# Antibody replacements against an Alienimonas histidine kinase domain protein

The target was a signal transduction histidine kinase dimerisation/phosphoacceptor domain-containing protein from Alienimonas.

Target sequence: MSLPPASPDPDRLRQLGHDVKTYLGIVTMGLELLPALRDDPAQFDAMLAEIRSEGIAPLRELVAELAGDAAA

Starting Fv, numbered sequentially along each chain: VH: QVQLQESGPGLVAPSQSLSITCTVSGFSLSDLLVNWVRQPPGKGLEWLGMIWLDGSADYNSALKSRLSISKDNSKSQVFLKMNSLHTDDTARYYCARTFLLALGYWGQGTTLTVSS VL: DIVLTQSPASLSASVGETVTITCRASGNVKNKLAWYQQKQGKSPQLLVYYASKLADGVPSRFSGSGSGTQYSLKINSLQPEDFGSYYCQHLYRAPYTFGGGTKLEIK

Predicted complex (target, then binder):
């Protein structure tokens, strides 16, 4: 049984919403660029890694925090 | 083919508010990232902000207290509002679409003059 | 905020010359750097995206290069239509600031 969820702080909710939008924006713009890099494998791989490390991974961290998985 | 066109009031008195509209055609606005950029006469380009797909926006740090960007996807319109105008806000105002991590499509711009 | 410093601020050159314009970022922009050309009285037009990729329709005499904090635009064999202003912009993290511009004038 998890602890009762704390009442959301409006400032925390605003920051969380901003962070989600920021990371989703990085993923969206990166995916739009990838096809233009298909003839440059080094840059394609670098952009793909960046989408993972700067977009997807931070989003997964935020989702884990919301679900309580990262509470430890 | 994506096209952007700005429309605005042309001349505004100091302390009033500016509202400029960017009309988009050729693509669904719901799929686009749209930027506002201005250029004072004889000077360089200044990024003002960008509206994300979900309608939230990021702003120029120095101007964010006076700026608001919004859109109406059903009308294919993006709006720039700026409060508390002063003569330094005189510039050509452009809307531009982000494409390939660059501003790939630009409107023709509309001139705003802030004068007594 | 990341600041982009362009140099030179102005440059005079003759048709047929090769010129290089530089853009230095105050932090790593990870190749998310674009170059624009603006002819007098016209809207800016995209020349280079992602540091080195030419936009459609841009002549091959234009090339972009660089990484990290140092980027350059090179124009080989200048043509009369190349005179105007050039701007770099980063699209790494908002605010997506521009450089101060470089005015390229005919000598």
């Amino acid at each position: 049984m998890s602890l009762p969820p704390a009442s959301p702080d409006p400032d925390r909710l605003r920051q969380l919403g901003h962070d989600v939008k920021t990371y989703l924006g990085i993923v969206t713009m990166g995916l739009e660029l990838l096809p233009a890099l298909r003839d440059d494998p080094a840059q394609f791989d670098a952009m793909l890694a960046e989408i993972r490390s700067e977009g997807i991974a931070p989003l997964r961290e935020l989702v884990a925090e919301l679900a309580g998985d990262a509470a430890a | 083919q994506v096209q952007l066109q700005e429309s605005g009031p042309g001349l505004v008195a100091p302390s009033q508010s500016l509202s400029i509209t960017c009309t988009v055609s050729g693509f669904s606005l719901s799929d686009l990232l749209v930027n506002w950029v201005r250029q004072p006469p004889g000077k360089g380009l200044e990024w003002l902000g960008m509206i994300w797909l979900d309608g939230s926006a990021d702003y120029n740090s120095a101007l964010k207290s006076r700026l608001s960007i919004s859109k109406d996807n059903s009308k294919s319109q993006v709006f720039l509002k700026m409060n508390s105008l002063h003569t330094d806000d005189t510039a050509r105002y452009y809307c531009a679409r982000t494409f390939l991590l660059a501003l790939g499509y630009w409107g023709q711009g509309t001139t705003l003059t802030v004068s007594s | 905020d990341i600041v982009l410093t362009q140099s030179p601020a102005s440059l005079s050159a003759s048709v047929g010359e090769t010129v290089t314009i530089t853009c230095r970022a105050s932090g790593n922009v990870k190749n998310k750097l674009a170059w624009y050309q603006q002819k007098q009285g016209k809207s800016p037009q995209l020349l280079v995206y992602y540091a080195s990729k030419l936009a459609d329709g841009v002549p091959s005499r234009f090339s972009g290069s660089g990484s990290g904090t140092q980027y350059s635009l090179k124009i080989n064999s200048l043509q009369p239509e190349d005179f105007g202003s050039y701007y770099c912009q980063h699209l790494y993290r908002a605010p997506y600031t521009f450089g101060g511009g470089t005015k390229l004038e005919i000598k």

All structures and binding effects described here were computed, not measured.

## Trial 1: VL R93G

VL R93G, in CDR-L3, was predicted to diminish binding. The arginine had only grazed target E54, yet with glycine the complex could not be modelled reliably. Losing a positive charge near that glutamate, or loosening the loop, may have been responsible.

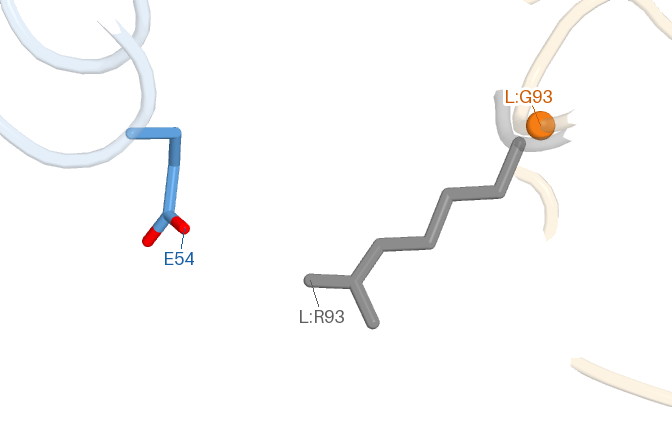
VL R93G near target E54, with the old side chain gray, the new one orange and target residues blue. Dashes in these pictures mark polar contacts in a single prediction; the text goes by what most predictions agree on, which may be fewer bonds.

## Trial 2: VH S56Q

Predicted affinity was essentially unchanged by VH S56Q, in CDR-H2. Serine and glutamine both rested against target K21, so the longer polar side chain apparently added little. The serine stayed.

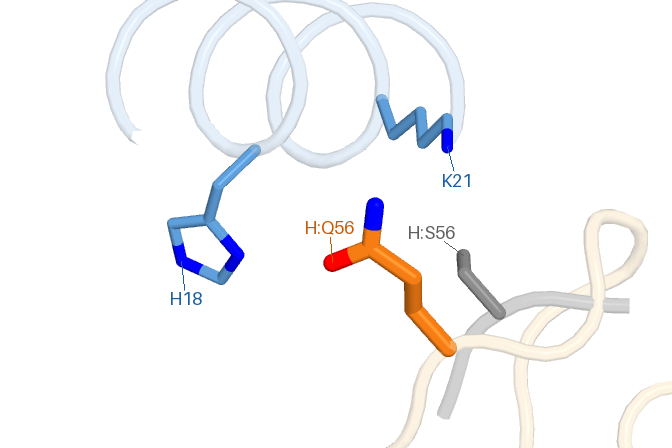
VH S56Q beside target H18 and K21.

## Trial 3: VH T98R

The CDR-H3 replacement VH T98R was computed to be unfavorable. Threonine had lightly touched target M29 and E32. Arginine could in principle pair with the glutamate, but no dependable pose emerged, perhaps because it was too bulky here.

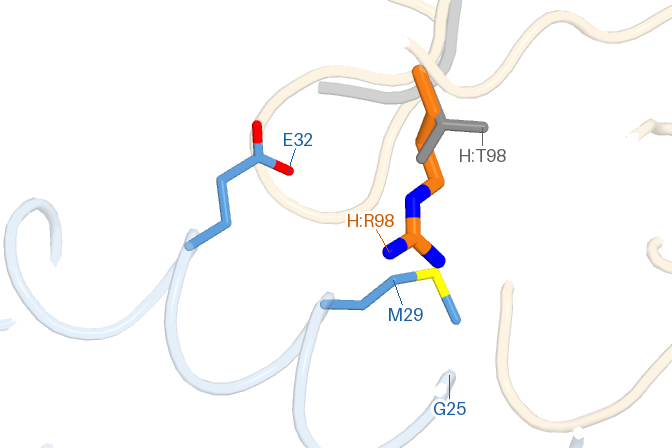
VH T98R overlaid on the earlier pose, with target G25, M29 and E32.

## Trial 4: VH L101R

VH L101R was predicted to destabilize the complex severely. This CDR-H3 leucine had lain against target M29 and L33, and the variant's placement was uncertain. Burying a charge against those hydrophobic side chains would probably be costly.

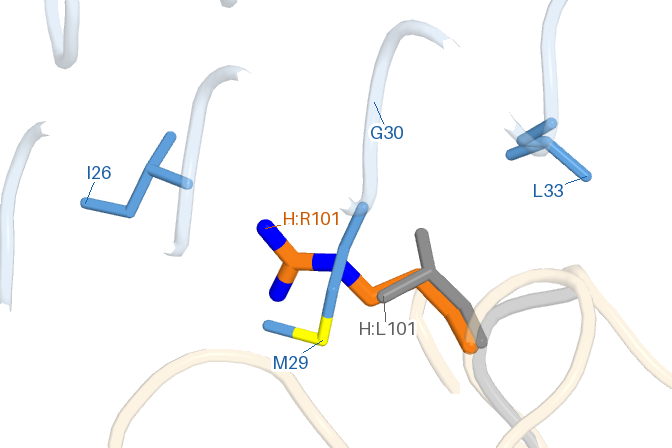
VH L101R overlaid on the earlier pose, with target I26, M29, G30 and L33.

## Trial 5: VL Y49L

Predicted affinity decreased with the framework replacement VL Y49L. Tyrosine had covered target L33 and A36, whereas the leucine variant had no well-defined pose. Hydrophobicity alone seemed insufficient, and the ring's reach or flat shape may have mattered.

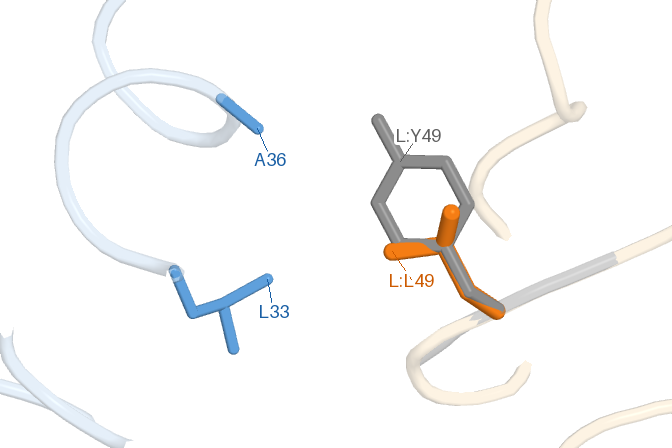
VL Y49L overlaid on the earlier pose, with target L33 and A36.

## Trial 6: VH W52N

VH W52N, in CDR-H2, was computed to be roughly neutral and was not retained. Tryptophan had leaned on target G25 and M29, while asparagine merely brushed target A42 in a different pose. The tie therefore did not show that the ring was dispensable in the original arrangement.

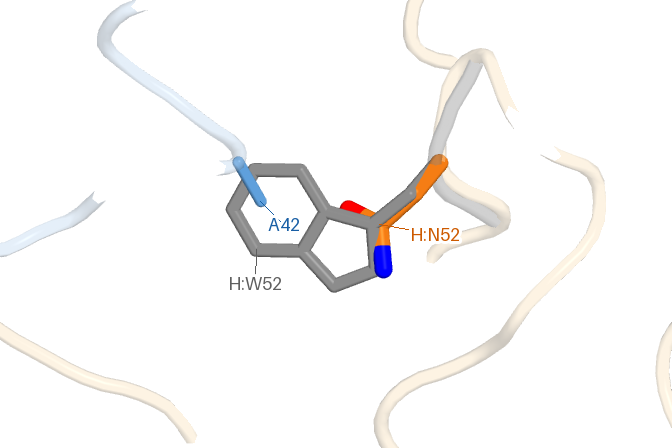
VH W52N near target A42, with the old binder overlaid on the new pose.

## Trial 7: VH L53S

VH L53S left predicted affinity about the same. The CDR-H2 leucine had made only glancing contact with target T28, and serine made no lasting contact, suggesting there was little packing to lose. The starting design remained the running best.

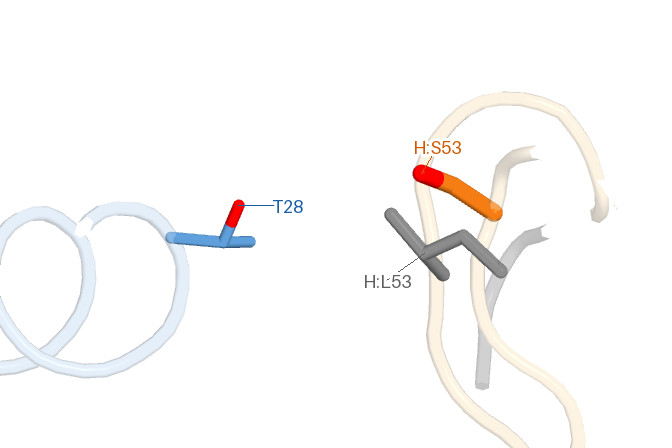
VH L53S near target T28.

## Trial 8: VL Y50W

In CDR-L2, VL Y50W was predicted to diminish binding. Tyrosine had nestled among target L33, L37, Q43 and M47, but the tryptophan variant could not be placed with confidence. The larger ring may not have fitted this mostly hydrophobic site.

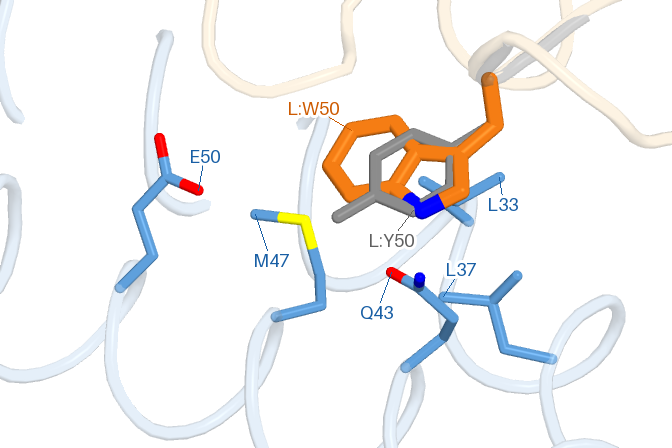
VL Y50W overlaid on the earlier pose, with target L33, L37, Q43, M47 and E50.

## Trial 9: VL Y96G

VL Y96G was computed to be unfavorable. The CDR-L3 tyrosine had only skimmed target M29, which hardly explained why the pose became unreliable without it. The ring may also have supported the neighboring loops.

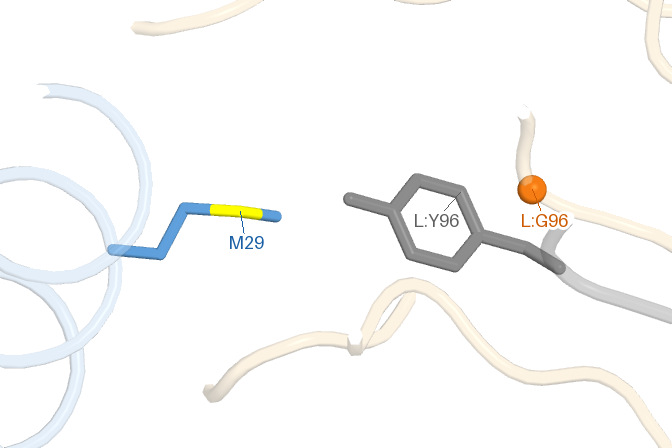
VL Y96G near target M29.

## Trial 10: VH F99N

With VH F99N, in CDR-H3, predicted affinity decreased. Phenylalanine had pressed against target E32, and the asparagine variant yielded no trustworthy pose. A small amide probably could not replace the ring's packing surface.

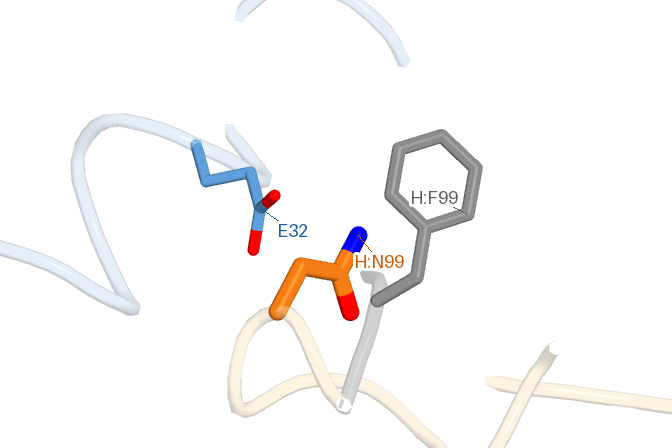
VH F99N overlaid on the earlier pose, with target E32.

## Trial 11: VL K32M

VL K32M, in CDR-L1, was predicted to stabilize the complex and became the running best. Lysine had formed a salt bridge with target E50, whereas methionine packed against that residue. Elsewhere, VH T98 settled against target M29, the VH L100 backbone hydrogen-bonded to target E32, and VL K30 packed against target E50. An uncharged chain of similar length may have let the interface seat better, outweighing the lost ion pair.

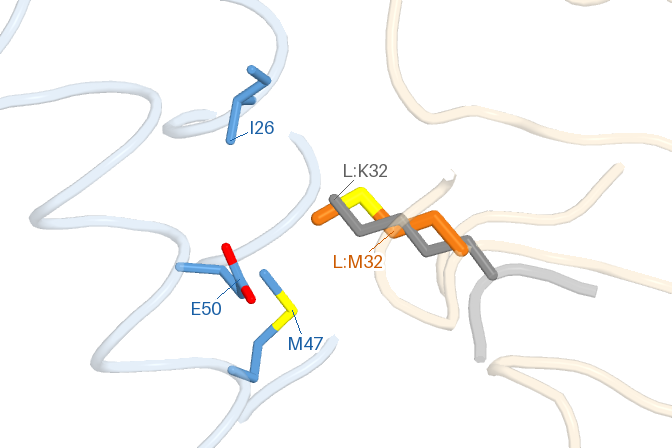
VL K32M with target I26, M47 and E50.

## Trial 12: VH L53K

VH L53K was predicted to boost binding and was carried forward alongside VL K32M. Neither leucine nor lysine held a persistent target contact here, so direct interactions did not explain the gain. Farther away, VL K30 gained packing against target E54 but lost a salt bridge with target E50, and VL K53 came against target Q43. Long-range attraction to the acidic target was one possible contribution.

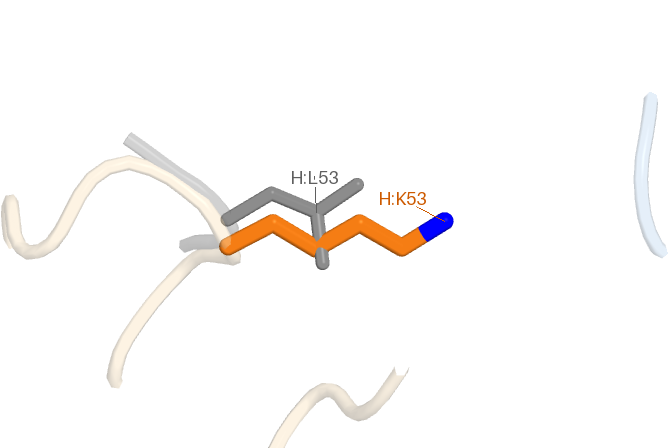
VH L53K, with no target residue close enough to be drawn.

## Trial 13: VL M32K

Predicted affinity decreased sharply with the reversion VL M32K. Methionine had been lying against target M47 and E50. Lysine restored the salt bridge to target E50, and VL K53 paired with target D40. However, the VH L100 backbone bond to target E32 disappeared, as did the packing of VL K30 against target E50 and E54. This reinforced the inference that the position preferred nonpolar packing, and methionine stayed.

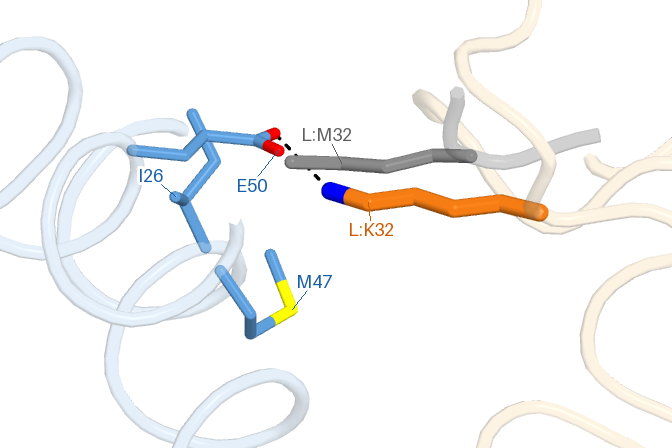
VL M32K with target I26, M47 and E50.

## Trial 14: VL S52D

The CDR-L2 replacement VL S52D was computed to be highly unfavorable. Serine had hydrogen-bonded to target Q43, which aspartate scarcely touched. VL K30 and VL K53 gained salt bridges, and VL L91 met target M29. Meanwhile, VH L33 lost its packing against target M29, and VH F99 and the VH L100 backbone lost their hold on target E32. A carboxylate likely substituted poorly for a hydroxyl that can donate a hydrogen bond.

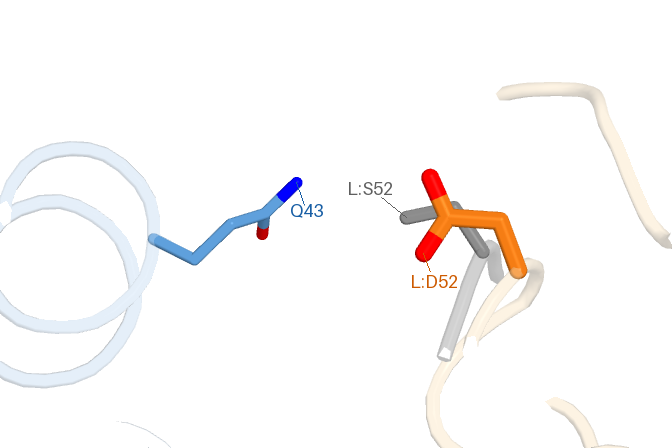
VL S52D beside target Q43.

## Trial 15: VH L101F

VH L101F was predicted to destabilize the complex. Phenylalanine kept leucine's contacts with target M29, L33 and M47 and also reached target I26 and G30. Its neighbors rearranged: VH W52 traded target M29 for K21, VH D58 hydrogen-bonded to target H18, and VH F99 left target E32. VH L100 packed against that glutamate but lost its backbone bond to it. As with arginine, a larger side chain seemed to fit less well than leucine.

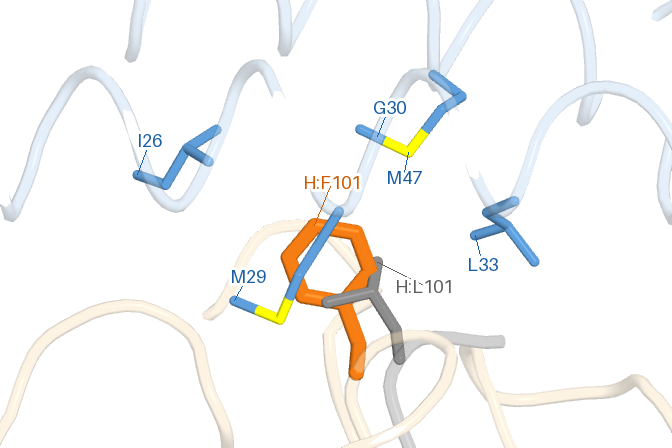
VH L101F with target I26, M29, G30, L33 and M47.

## Trial 16: VL L91Y

VL L91Y, in CDR-L3, was predicted to diminish binding. Leucine had sat at the fringe of target M29. With tyrosine, the antibody adopted another pose, in which this residue's backbone hydrogen-bonded to target Q43. The original arrangement may not have accommodated the ring.

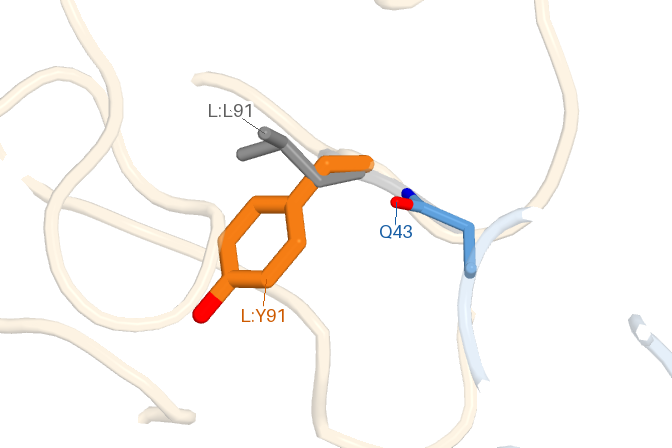
VL L91Y near target Q43, with the old binder overlaid on the new pose.

## Trial 17: VL K30R

Predicted affinity increased with VL K30R, in CDR-L1, which joined the running best. Lysine had lain against target E50 and E54 but formed a salt bridge only with E54. Arginine kept the packing and paired with both, plausibly because its broad guanidinium group could span the glutamates. VL K53 also gained a salt bridge to target D40 and a hydrogen bond to target Q43.

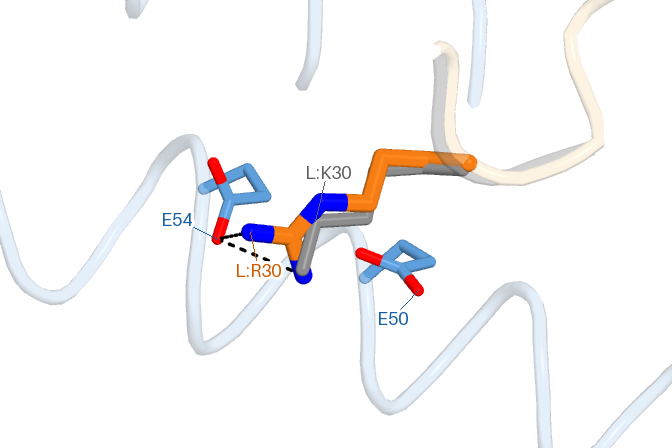
VL K30R with target E50 and E54.

## Trial 18: VL L91N

VL L91N was computed to be strongly unfavorable. As with tyrosine, the pose changed, and leucine's slight contact with target M29 gave way to a backbone hydrogen bond to target Q43. Since both a large and a small replacement had this effect, leucine's shape and nonpolar character may have supported the original arrangement.

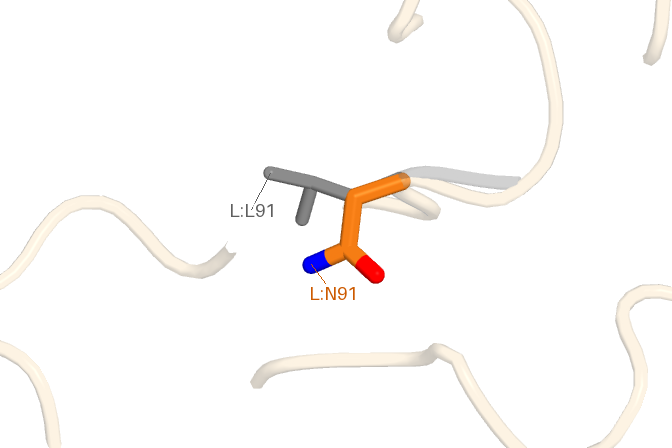
VL L91N, with the old binder overlaid on the new pose and no target residue close enough to be drawn.

## The final design

The overall best carried VL K32M, VH L53K and VL K30R. Its predicted affinity was far higher than that of the starting design, and its interface was modelled with confidence.

Final Fv: VH: QVQLQESGPGLVAPSQSLSITCTVSGFSLSDLLVNWVRQPPGKGLEWLGMIWKDGSADYNSALKSRLSISKDNSKSQVFLKMNSLHTDDTARYYCARTFLLALGYWGQGTTLTVSS VL: DIVLTQSPASLSASVGETVTITCRASGNVRNMLAWYQQKQGKSPQLLVYYASKLADGVPSRFSGSGSGTQYSLKINSLQPEDFGSYYCQHLYRAPYTFGGGTKLEIK

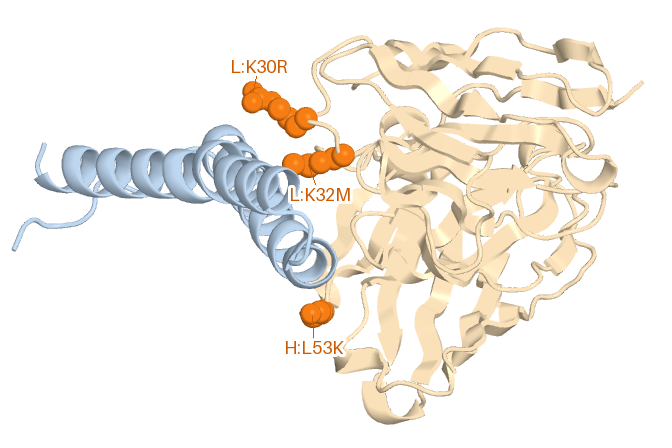
The final complex, with the target pale blue, the binder pale orange and the side chains that differ from the start as orange spheres.

## What the predictions favored for this target

The predictions favored nonpolar coverage of the helical patch at target M29, L33, L37 and M47. Leucine suited VH 101, and tyrosine suited VL 49 and VL 50. VH L33, VH W52, VH L100 and VL Y96 completed that surface.

Around it, target E50 and E54 were best met by arginine at VL 30 beside an uncharged methionine at VL 32, with VL Y92 and VL R93 also engaging E54. Target Q43 took hydrogen bonds from VL S52 and VL K53, and that lysine paired with target D40. VH D58 paired with target K21. Lysine was preferred at VH 53 despite making no lasting contact.

The predictions disfavored larger side chains at VH 98, VH 101 and VL 50, lysine at VL 32, and aspartate at VL 52. They also favored keeping VH F99, VL L91, VL R93 and VL Y96, even where these had touched the target only lightly. An added salt bridge or wider contact did not pay off when neighboring packing was lost.